# Designing a nanobody against a Pseudomonas cupin

The target is a cupin type-2 domain-containing protein from Pseudomonas.

Target sequence: MASHLQNRFLTSELSGNWIANNWQQFHALPDLKRTGLSMEKFDIHRKTRFDSLVHEYGLDGSRLLPWEGYPMPFAGGWCVVRPGTSSEAHTQIDQEIFIAIKGSARLMVGEKQMDFAVGDIAAIPKHTNHYVINDSAEDFHFYVVWWDMNYVNAFVAQHSETTGCLDE

Starting nanobody, numbered sequentially: QVKLEESGGGLVQAGGSLRLSCAASGSTSSIYSMGWFRQAPGKEREFVADIRVSDGDTYYADSVKGRFTIYRDNYKNTVYLQMNSLKPEDTAVYYCNANGGFGSERYWGQGTQVTVSS

Here is the predicted structure of the unmutated complex.
């Protein structure tokens, strides 16, 4: 059912003639970006460039999600904690998961401490202090994925509105 | 790395309008979206609006849909939030936000106060 987005476009003063006039463009833009015609400009394969990682929050890392042409309501990246170092403790508004890929470390989430090694996954609730301690002799690698649930809801609403096109 | 500078907040009567601006500087080539969150006293910072850099798609919290419009100036790495039909419950500090780093992944401005009087 074309619910609140369609009603919002049709009922608000800002959305009066302007929104109705632009309604078809909103439906067309995602379809055009997902067509096979854009596949040459859409990379389906992204690699971590380990020789050009960015240092932030006591980590070296690279953001790989999202990228152009492949919409998603979350972001993510590869992170490395060097031997004998710790990431900076902090909180964030996003929910996060950490996925251990290589090596071992200790993970602090709120008041909890746990061993964190290959095959482990951990949830980082929003507004929860967290950091990673690597007191081993090798790099610790993990992937992080993060999202804000209100943004996810807005994203889903916009991308689940169909064009209202013809039968199959 | 990325510095965000907001402007345009102030005091306005209910039903009025304001336009917020946020200019991004520094290592901006990695930014994939920019937007706004707001925080009222005693509440959590909450999502307001966001715009994707690559295609200009926009996203809004339900509470502001139809009243607020986010848009971007490609040449200045600047986003704007046009706020119309303001209500007292829109009173908050508005924070510009950019997604583009890794790890915790958001850059924040200092915030600009918006106060809507009844």
């Amino acid at each position: 059912m074309a619910s609140h987005l369609q009603n919002r476009f049709l009922t608000s003063e800002l959305s009066g003639n302007w929104i109705a006039n632009n309604w078809q463009q909103f439906h067309a833009l995602p379809d055009l970006k997902r067509t096979g015609l854009s596949m040459e400009k859409f990379d389906i394969h992204r690699k971590t460039r380990f020789d050009s990682l960015v240092h932030e929050y006591g980590l070296d890392g690279s953001r790989l999600l999202p990228w152009e042409g492949y919409p998603m309501p979350f972001a993510g990246g590869w992170c490395v904690v060097r031997p004998g170092t710790s990431s900076e403790a902090h909180t964030q508004i996003d929910q996060e998961i950490f996925i251990a890929i290589k090596g071992s470390a200790r993970l602090m989430v709120g008041e909890k401490q746990m061993d964190f090694a290959v095959g482990d996954i951990a949830a980082i609730p929003k507004h929860t202090n967290h950091y990673v301690i690597n007191d081993s002799a090798e790099d610790f690698h993990f992937y992080v994925v993060w999202w804000d649930m209100n943004y996810v809801n807005a994203f889903v609403a916009q991308h689940s509105e169909t064009t209202g096109c013809l039968d199959e | 790395q990325v510095k965000l500078e907001e402007s345009g907040g102030g005091l306005v009567q209910a039903g009025g309008s304001l336009r917020l601006s946020c200019a991004a500087s520094g290592s901006t080539s990695s930014i994939y979206s920019m937007g706004w969150f707001r925080q009222a006293p005693g509440k959590e910072r909450e999502f307001v609006a966001d715009i994707r850099v690559s295609d200009g798609d926009t996203y809004y919290a339900d509470s502001v849909k139809g009243r607020f419009t986010i848009y971007r100036d490609n040449y200045k790495n600047t986003v704007y939030l046009q706020m119309n039909s303001l209500k007292p419950e829109d009173t908050a500090v508005y924070y510009c936000n950019a997604n583009g780093g890794f790890g915790s992944e958001r850059y924040w401005g200092q915030g600009t106060q918006v106060t809507v009087s009844s």

All structures and binding outcomes here are computed predictions, untested by experiment.

## Mutant 1

Problem: How would binding shift with leucine in place of the binder's Tyr32 and glutamate in place of Asp55?

Solution: It would likely weaken. In CDR1, leucine keeps tyrosine's contacts with target Arg63 and Pro66 but loses Ala75, perhaps through shorter reach. In CDR2, Glu55 only grazes the target, as aspartate does.

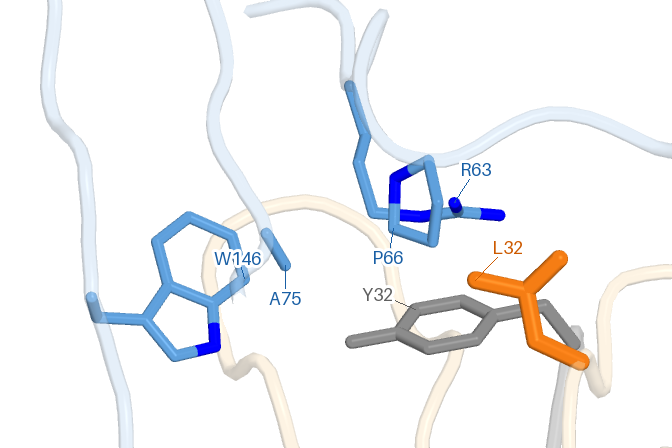
Leucine (orange) replaces Tyr32 (gray) near target Arg63, Pro66 and Ala75 (blue). The close-ups each come from a single predicted structure, whose polar contacts are dashed; the description keeps to bonds found in a majority of the models.

## Mutant 2

Problem: True or false: phenylalanine in place of Gly103 and histidine in place of Glu105 change binding very little.

Solution: False; predicted binding improves greatly, and both CDR3 substitutions carry forward. Where glycine makes little contact, Phe103 nestles against target Tyr57, Cys79, His90, Phe98, Phe142 and Val144, plausibly filling a largely hydrophobic pocket. His105 settles against target Tyr57 and may also contribute.

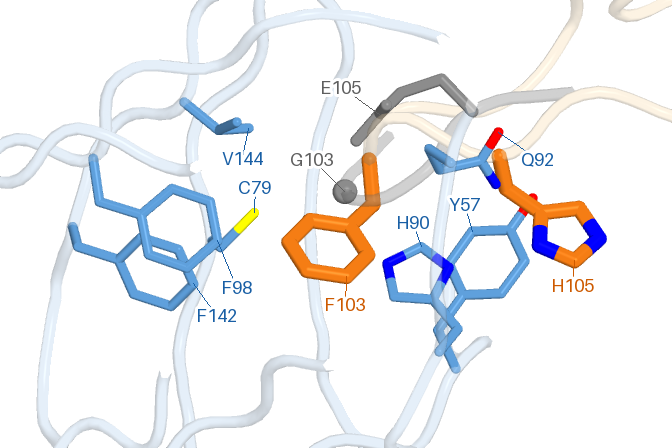
Phe103 and His105 replace glycine and glutamate near target Tyr57, His90 and Phe142.

## Mutant 3

Problem: Is binding lost with valine in place of Tyr32, asparagine in place of Asp50 and alanine in place of Ser54?

Solution: Yes, predicted binding falls far below the best design so far, and no reliable complex emerges. The original residues touch target Arg63, Pro66, Glu68, Ala75 and Tyr151, but the cause is unclear.

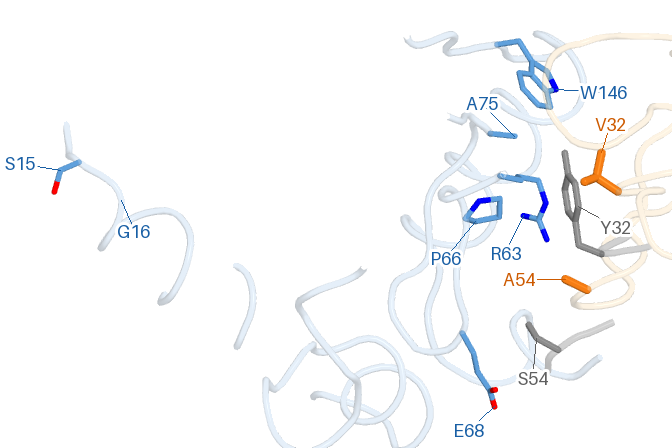
Val32 and Ala54 replace tyrosine and serine near target Arg63, Pro66 and Glu68.

## Mutant 4

Problem: How would binding shift with proline in place of Asn99, valine in place of Phe102 and arginine in place of Ser104?

Solution: It would probably strengthen, and all three carry forward. The binder repositions, and Val102 meets target Gly77, Cys79 and Val144, a strand surface that may suit compact hydrophobic groups. Arg104's backbone hydrogen-bonds to target Glu56, while His105 leaves target Tyr57 for Gln92 and Asp94. Position 99 has no lasting contact either way.

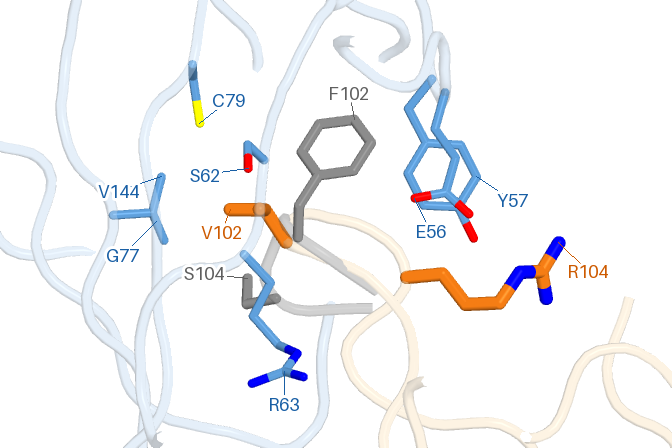
Val102 and Arg104 replace phenylalanine and serine near target Glu56, Cys79 and Val144.

## Mutant 5

Problem: True or false: binding changes little with asparagine in place of Asp50, lysine in place of Arg52, leucine in place of Ser54 and glutamine in place of Phe103.

Solution: False; modelled binding improves, making this the best design so far. Gln103 gives up target Phe142, but its amide hydrogen-bonds to Tyr57's backbone, which a phenyl ring cannot do. The CDR2 replacements still touch target Tyr151 and Glu68, though a bond to Met72's backbone disappears. No single substitution can take the credit.

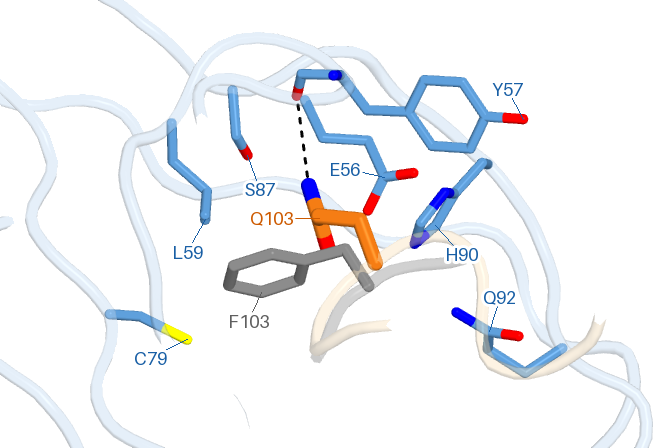
Glutamine replaces Phe103 near target Tyr57, His90 and Gln92.

## Mutant 6

Problem: Is binding lost with asparagine in place of Ser30 and lysine in place of Arg106?

Solution: Yes, computed binding drops sharply, leaving the binder's placement uncertain. Ser30 only brushes the target, whereas Arg106 forms a salt bridge with target Asp94. Lysine keeps the charge, so arginine's shape may matter, although Asn30 could also be responsible.

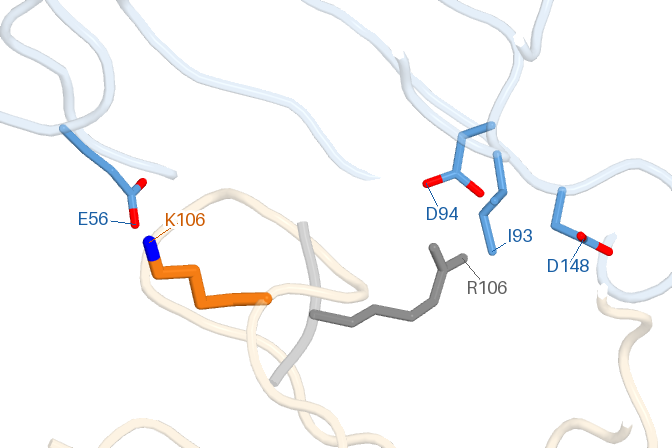
Lysine replaces Arg106, overlaid on the earlier pose near target Asp94.

## Mutant 7

Problem: How would binding respond to leucine in place of Val102 and tyrosine in place of Arg104?

Solution: It would likely weaken. Leu102 loses target Val144. Tyr104 leans on target Tyr57 and His90 but lacks arginine's backbone bond to Glu56. Other backbone bonds form, so the contacts do not clearly explain the decline.

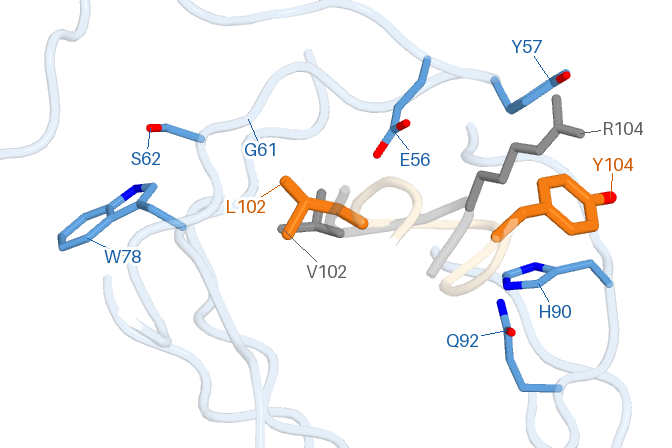
Leu102 and Tyr104 replace valine and arginine near target Glu56, Tyr57 and His90.

## Mutant 8

Problem: Is binding lost with alanine in place of Tyr32, isoleucine in place of Leu54 and arginine in place of Gly100?

Solution: Yes, predicted binding declines steeply, with no dependable structure. Alanine removes the ring lying against target Arg63, Pro66 and Glu68, and isoleucine reshapes another Glu68 neighbour. Gly100's backbone bonds to target Arg63, where an added arginine might bring crowding or repulsion.

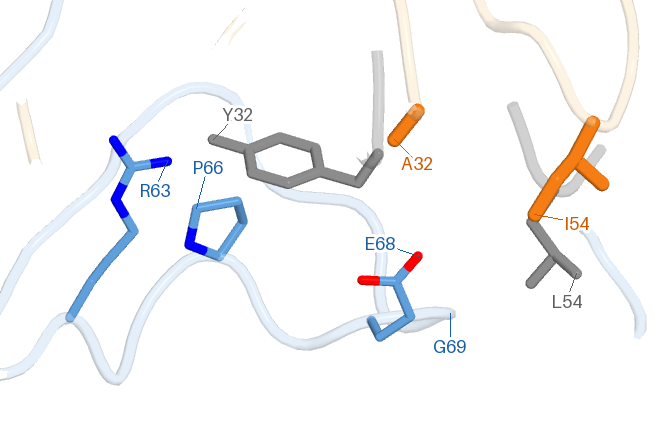
Ala32 and Ile54 replace tyrosine and leucine near target Pro66 and Glu68.

## Mutant 9

Problem: How would binding shift with serine in place of Leu54, isoleucine in place of Val102, leucine in place of Gln103 and threonine in place of His105?

Solution: It would likely weaken greatly. Ser54 still touches target Glu68, but Ile102 loses target Trp146. Leu103's side chain cannot hydrogen-bond, and the shorter Thr105 lacks histidine's bonds to target Glu96 and Trp146. A thinner polar network may be the cause.

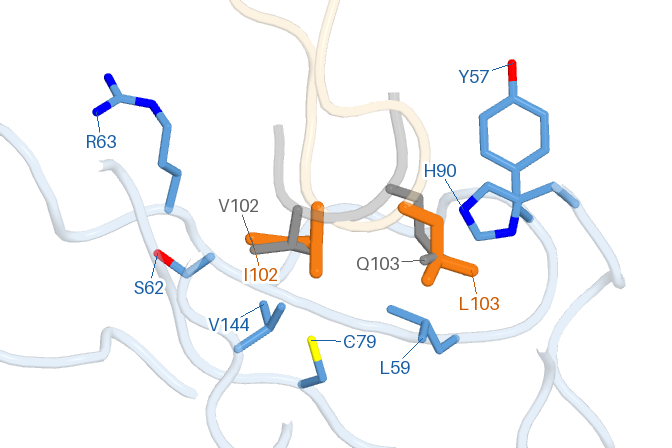
Ile102 and Leu103 replace valine and glutamine near target Tyr57, Cys79 and His90.

## Mutant 10

Problem: True or false: threonine in place of Tyr32 and phenylalanine in place of Val102 change binding very little.

Solution: False; predicted binding deteriorates badly. Thr32 holds none of tyrosine's contacts. Phe102 spreads across the target's strands, but the binder moves and loses hydrogen bonds to target Tyr57 and Gln92, possibly to accommodate the ring.

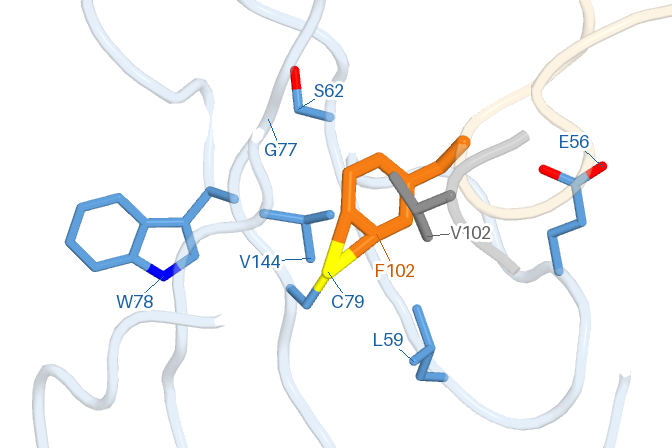
Phenylalanine replaces Val102 near target Leu59, Trp78 and Cys79.

## Mutant 11

Problem: Is binding lost with arginine in place of Tyr32, leucine in place of Val53, methionine in place of Leu54 and alanine in place of Thr58?

Solution: No, predicted binding is roughly preserved, though nothing carries forward. In a shifted pose, Arg32 trades target Arg63 and Pro66 for a salt bridge with Glu68. Leu53 and Met54 reach target Phe26, while position 58 stays peripheral. Gains may offset losses.

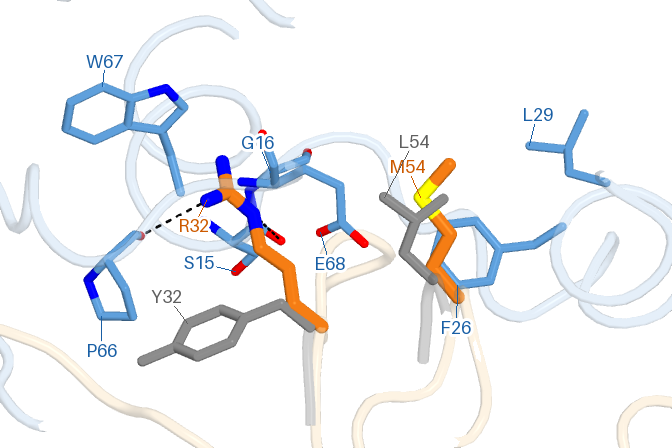
Arg32 and Met54 replace the superimposed tyrosine and leucine near target Phe26 and Glu68.

## Mutant 12

Problem: How would binding shift with leucine in place of Gly100 and threonine in place of His105?

Solution: It would likely weaken severely, and the binder cannot be placed with confidence. Leucine may strain a backbone that bonds to target Arg63, while threonine may be too short to link target Gln92, Asp94, Glu96 and Trp146 as histidine does.

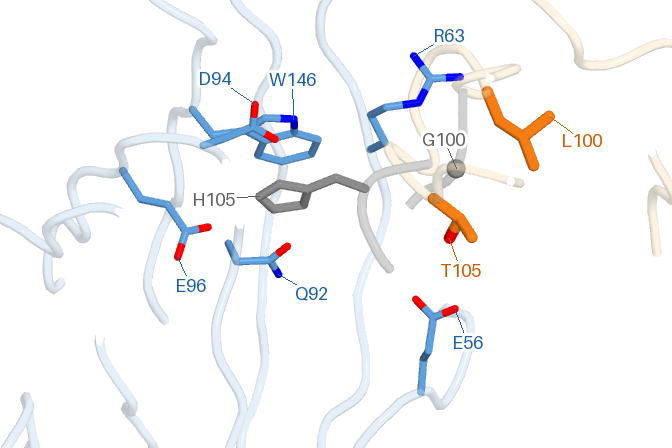
Leu100 and Thr105 replace glycine and histidine, overlaid on the earlier pose near target Arg63 and Glu96.

## Mutant 13

Problem: True or false: glutamate in place of Tyr32 and aspartate in place of Val102 change binding very little.

Solution: False; computed binding is far weaker, despite salt bridges from Glu32 to target Arg46 and Arg63. The binder shifts, and Asp102 loses target Cys79, Val144 and Trp146, a nonpolar surface probably ill suited to a charge.

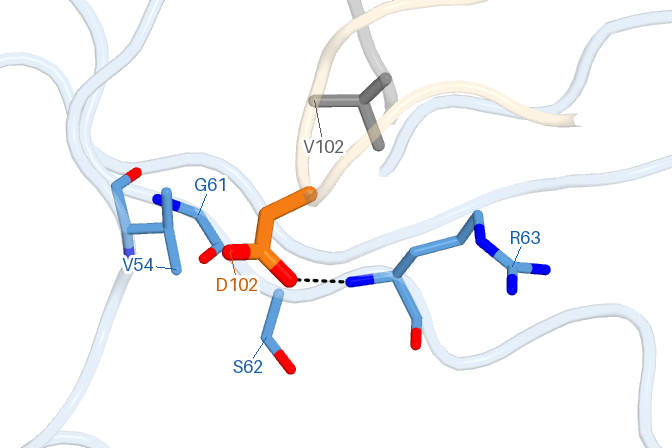
Aspartate replaces the superimposed Val102 near target Gly61, Ser62 and Arg63.

## Mutant 14

Problem: Is binding lost with alanine in place of Ser30 and threonine in place of Tyr59?

Solution: Yes, modelled binding declines. Tyr59 in CDR2 lies along a target helix, where the smaller threonine keeps Tyr151 and Ala154 but loses Phe155 and the hydrogen bond to His159. New bonds to target Gln158, and from Ala30's backbone to target Arg63, apparently fail to compensate.

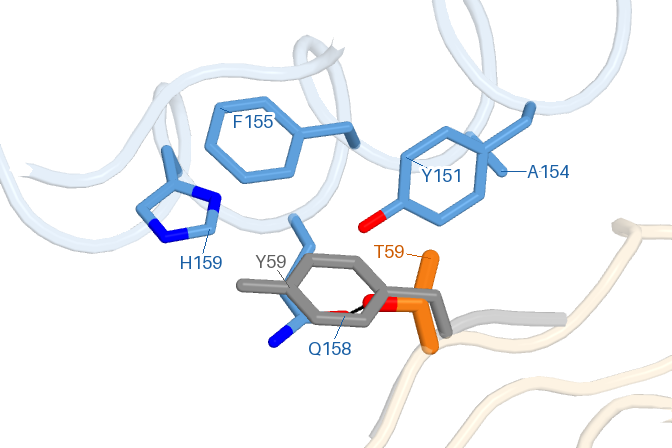
Threonine replaces Tyr59 near target Tyr151, Phe155 and His159.

## Mutant 15

Problem: How would binding respond to glutamate in place of Ser30, tyrosine in place of Val53 and methionine in place of Gly101?

Solution: It would likely weaken greatly, with no convincing complex. The original residues only skim the target, Gly101 beside its Glu56, Arg63 and Trp146. All three replacements are larger, so crowding is plausible, but the contacts cannot confirm it.

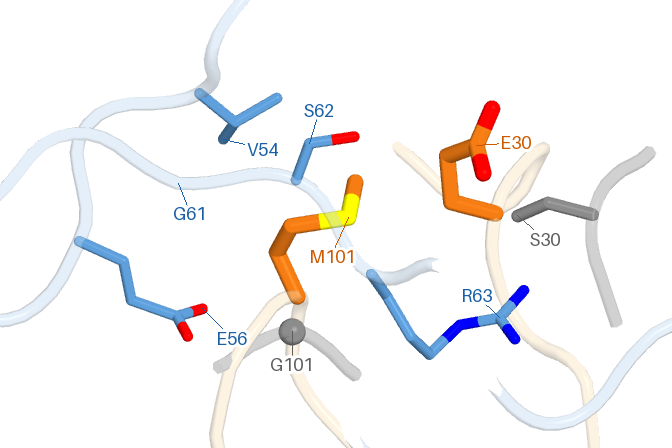
Met101 and Glu30 replace glycine and serine near target Glu56 and Arg63.

## Mutant 16

Problem: True or false: serine in place of Val102 and tryptophan in place of Arg104 change binding very little.

Solution: False; predicted binding deteriorates sharply. Trp104 enters the pocket lined by target Tyr57, Phe98 and Phe142, but polar Ser102 leaves valine's hydrophobic site. The binder moves, losing bonds from its Gly100 and Gln103, and these costs seem to outweigh the aromatic packing.

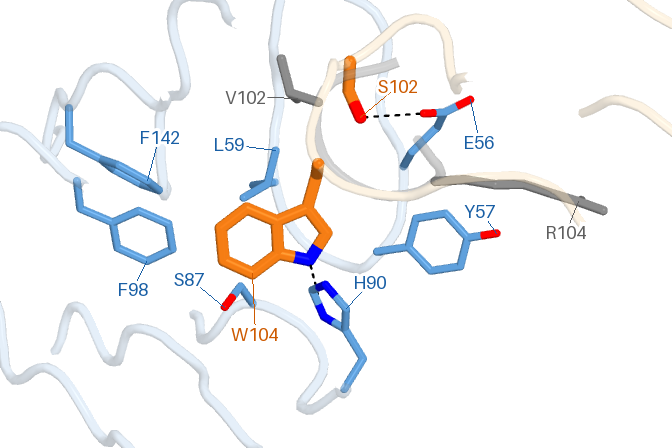
Ser102 and Trp104 replace valine and arginine near target Glu56, Phe98 and Phe142.

## Mutant 17

Problem: Is binding lost with arginine in place of Lys52, serine in place of Leu54 and proline in place of His105?

Solution: Yes, a large decline is predicted. Proline cannot supply histidine's hydrogen bonds, a likely contributor. In the altered pose, Ser54 retains target Glu68, Arg52 exchanges target Tyr151 for Pro71, and framework Glu44 loses its salt bridge to target Lys126.

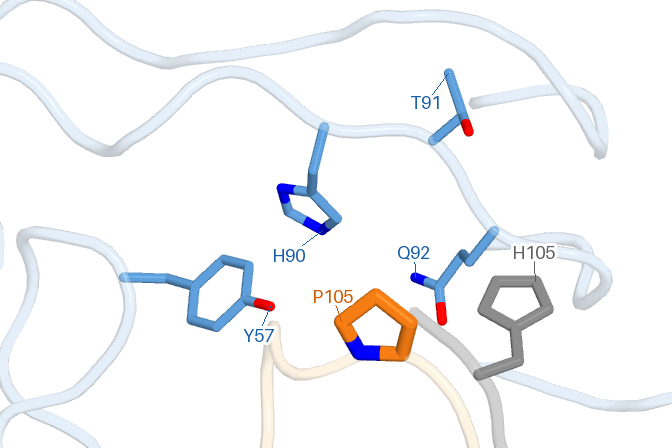
Proline replaces the superimposed His105 near target Tyr57 and Gln92.

## What the predictions favor

The best design overall is mutant 5, which includes the substitutions of mutants 2 and 4 and is predicted to bind far better than the start.

Final sequence: QVKLEESGGGLVQAGGSLRLSCAASGSTSSIYSMGWFRQAPGKEREFVANIKVLDGDTYYADSVKGRFTIYRDNYKNTVYLQMNSLKPEDTAVYYCNAPGGVQRHRYWGQGTQVTVSS

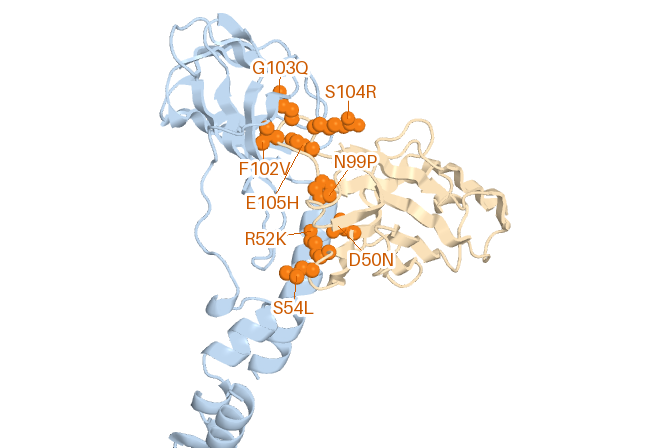
The final complex shows the target in pale blue, the binder in pale orange and changed side chains as orange spheres.

Every mutant combines substitutions, so preferences at single positions are inferences. In CDR3, the predictions favor glycines at 100 and 101, a compact hydrophobic valine at 102, and a glutamine at 103 that bonds to target Tyr57's backbone. Arg104 contributes through its backbone, His105 hydrogen-bonds to target Gln92, Asp94, Glu96 and Trp146, and Arg106 pairs with target Asp94.

Elsewhere, they favor tyrosine at 32, though arginine is tolerated in one combination, and tyrosine at 59 against the target helix, whose Tyr151 also meets binder Phe47, Asn50 and Lys52. Framework Phe37 and Trp108 cover target Ile93, and binder Glu44 pairs with target Lys126.

The predictions argue against shrinking 32 or 59, adding bulk at 100 or 101, making 102 larger or polar, and replacing His105 or Arg106. Extra packing or salt bridges appear not to pay when the CDR3 hydrogen bonds are disrupted.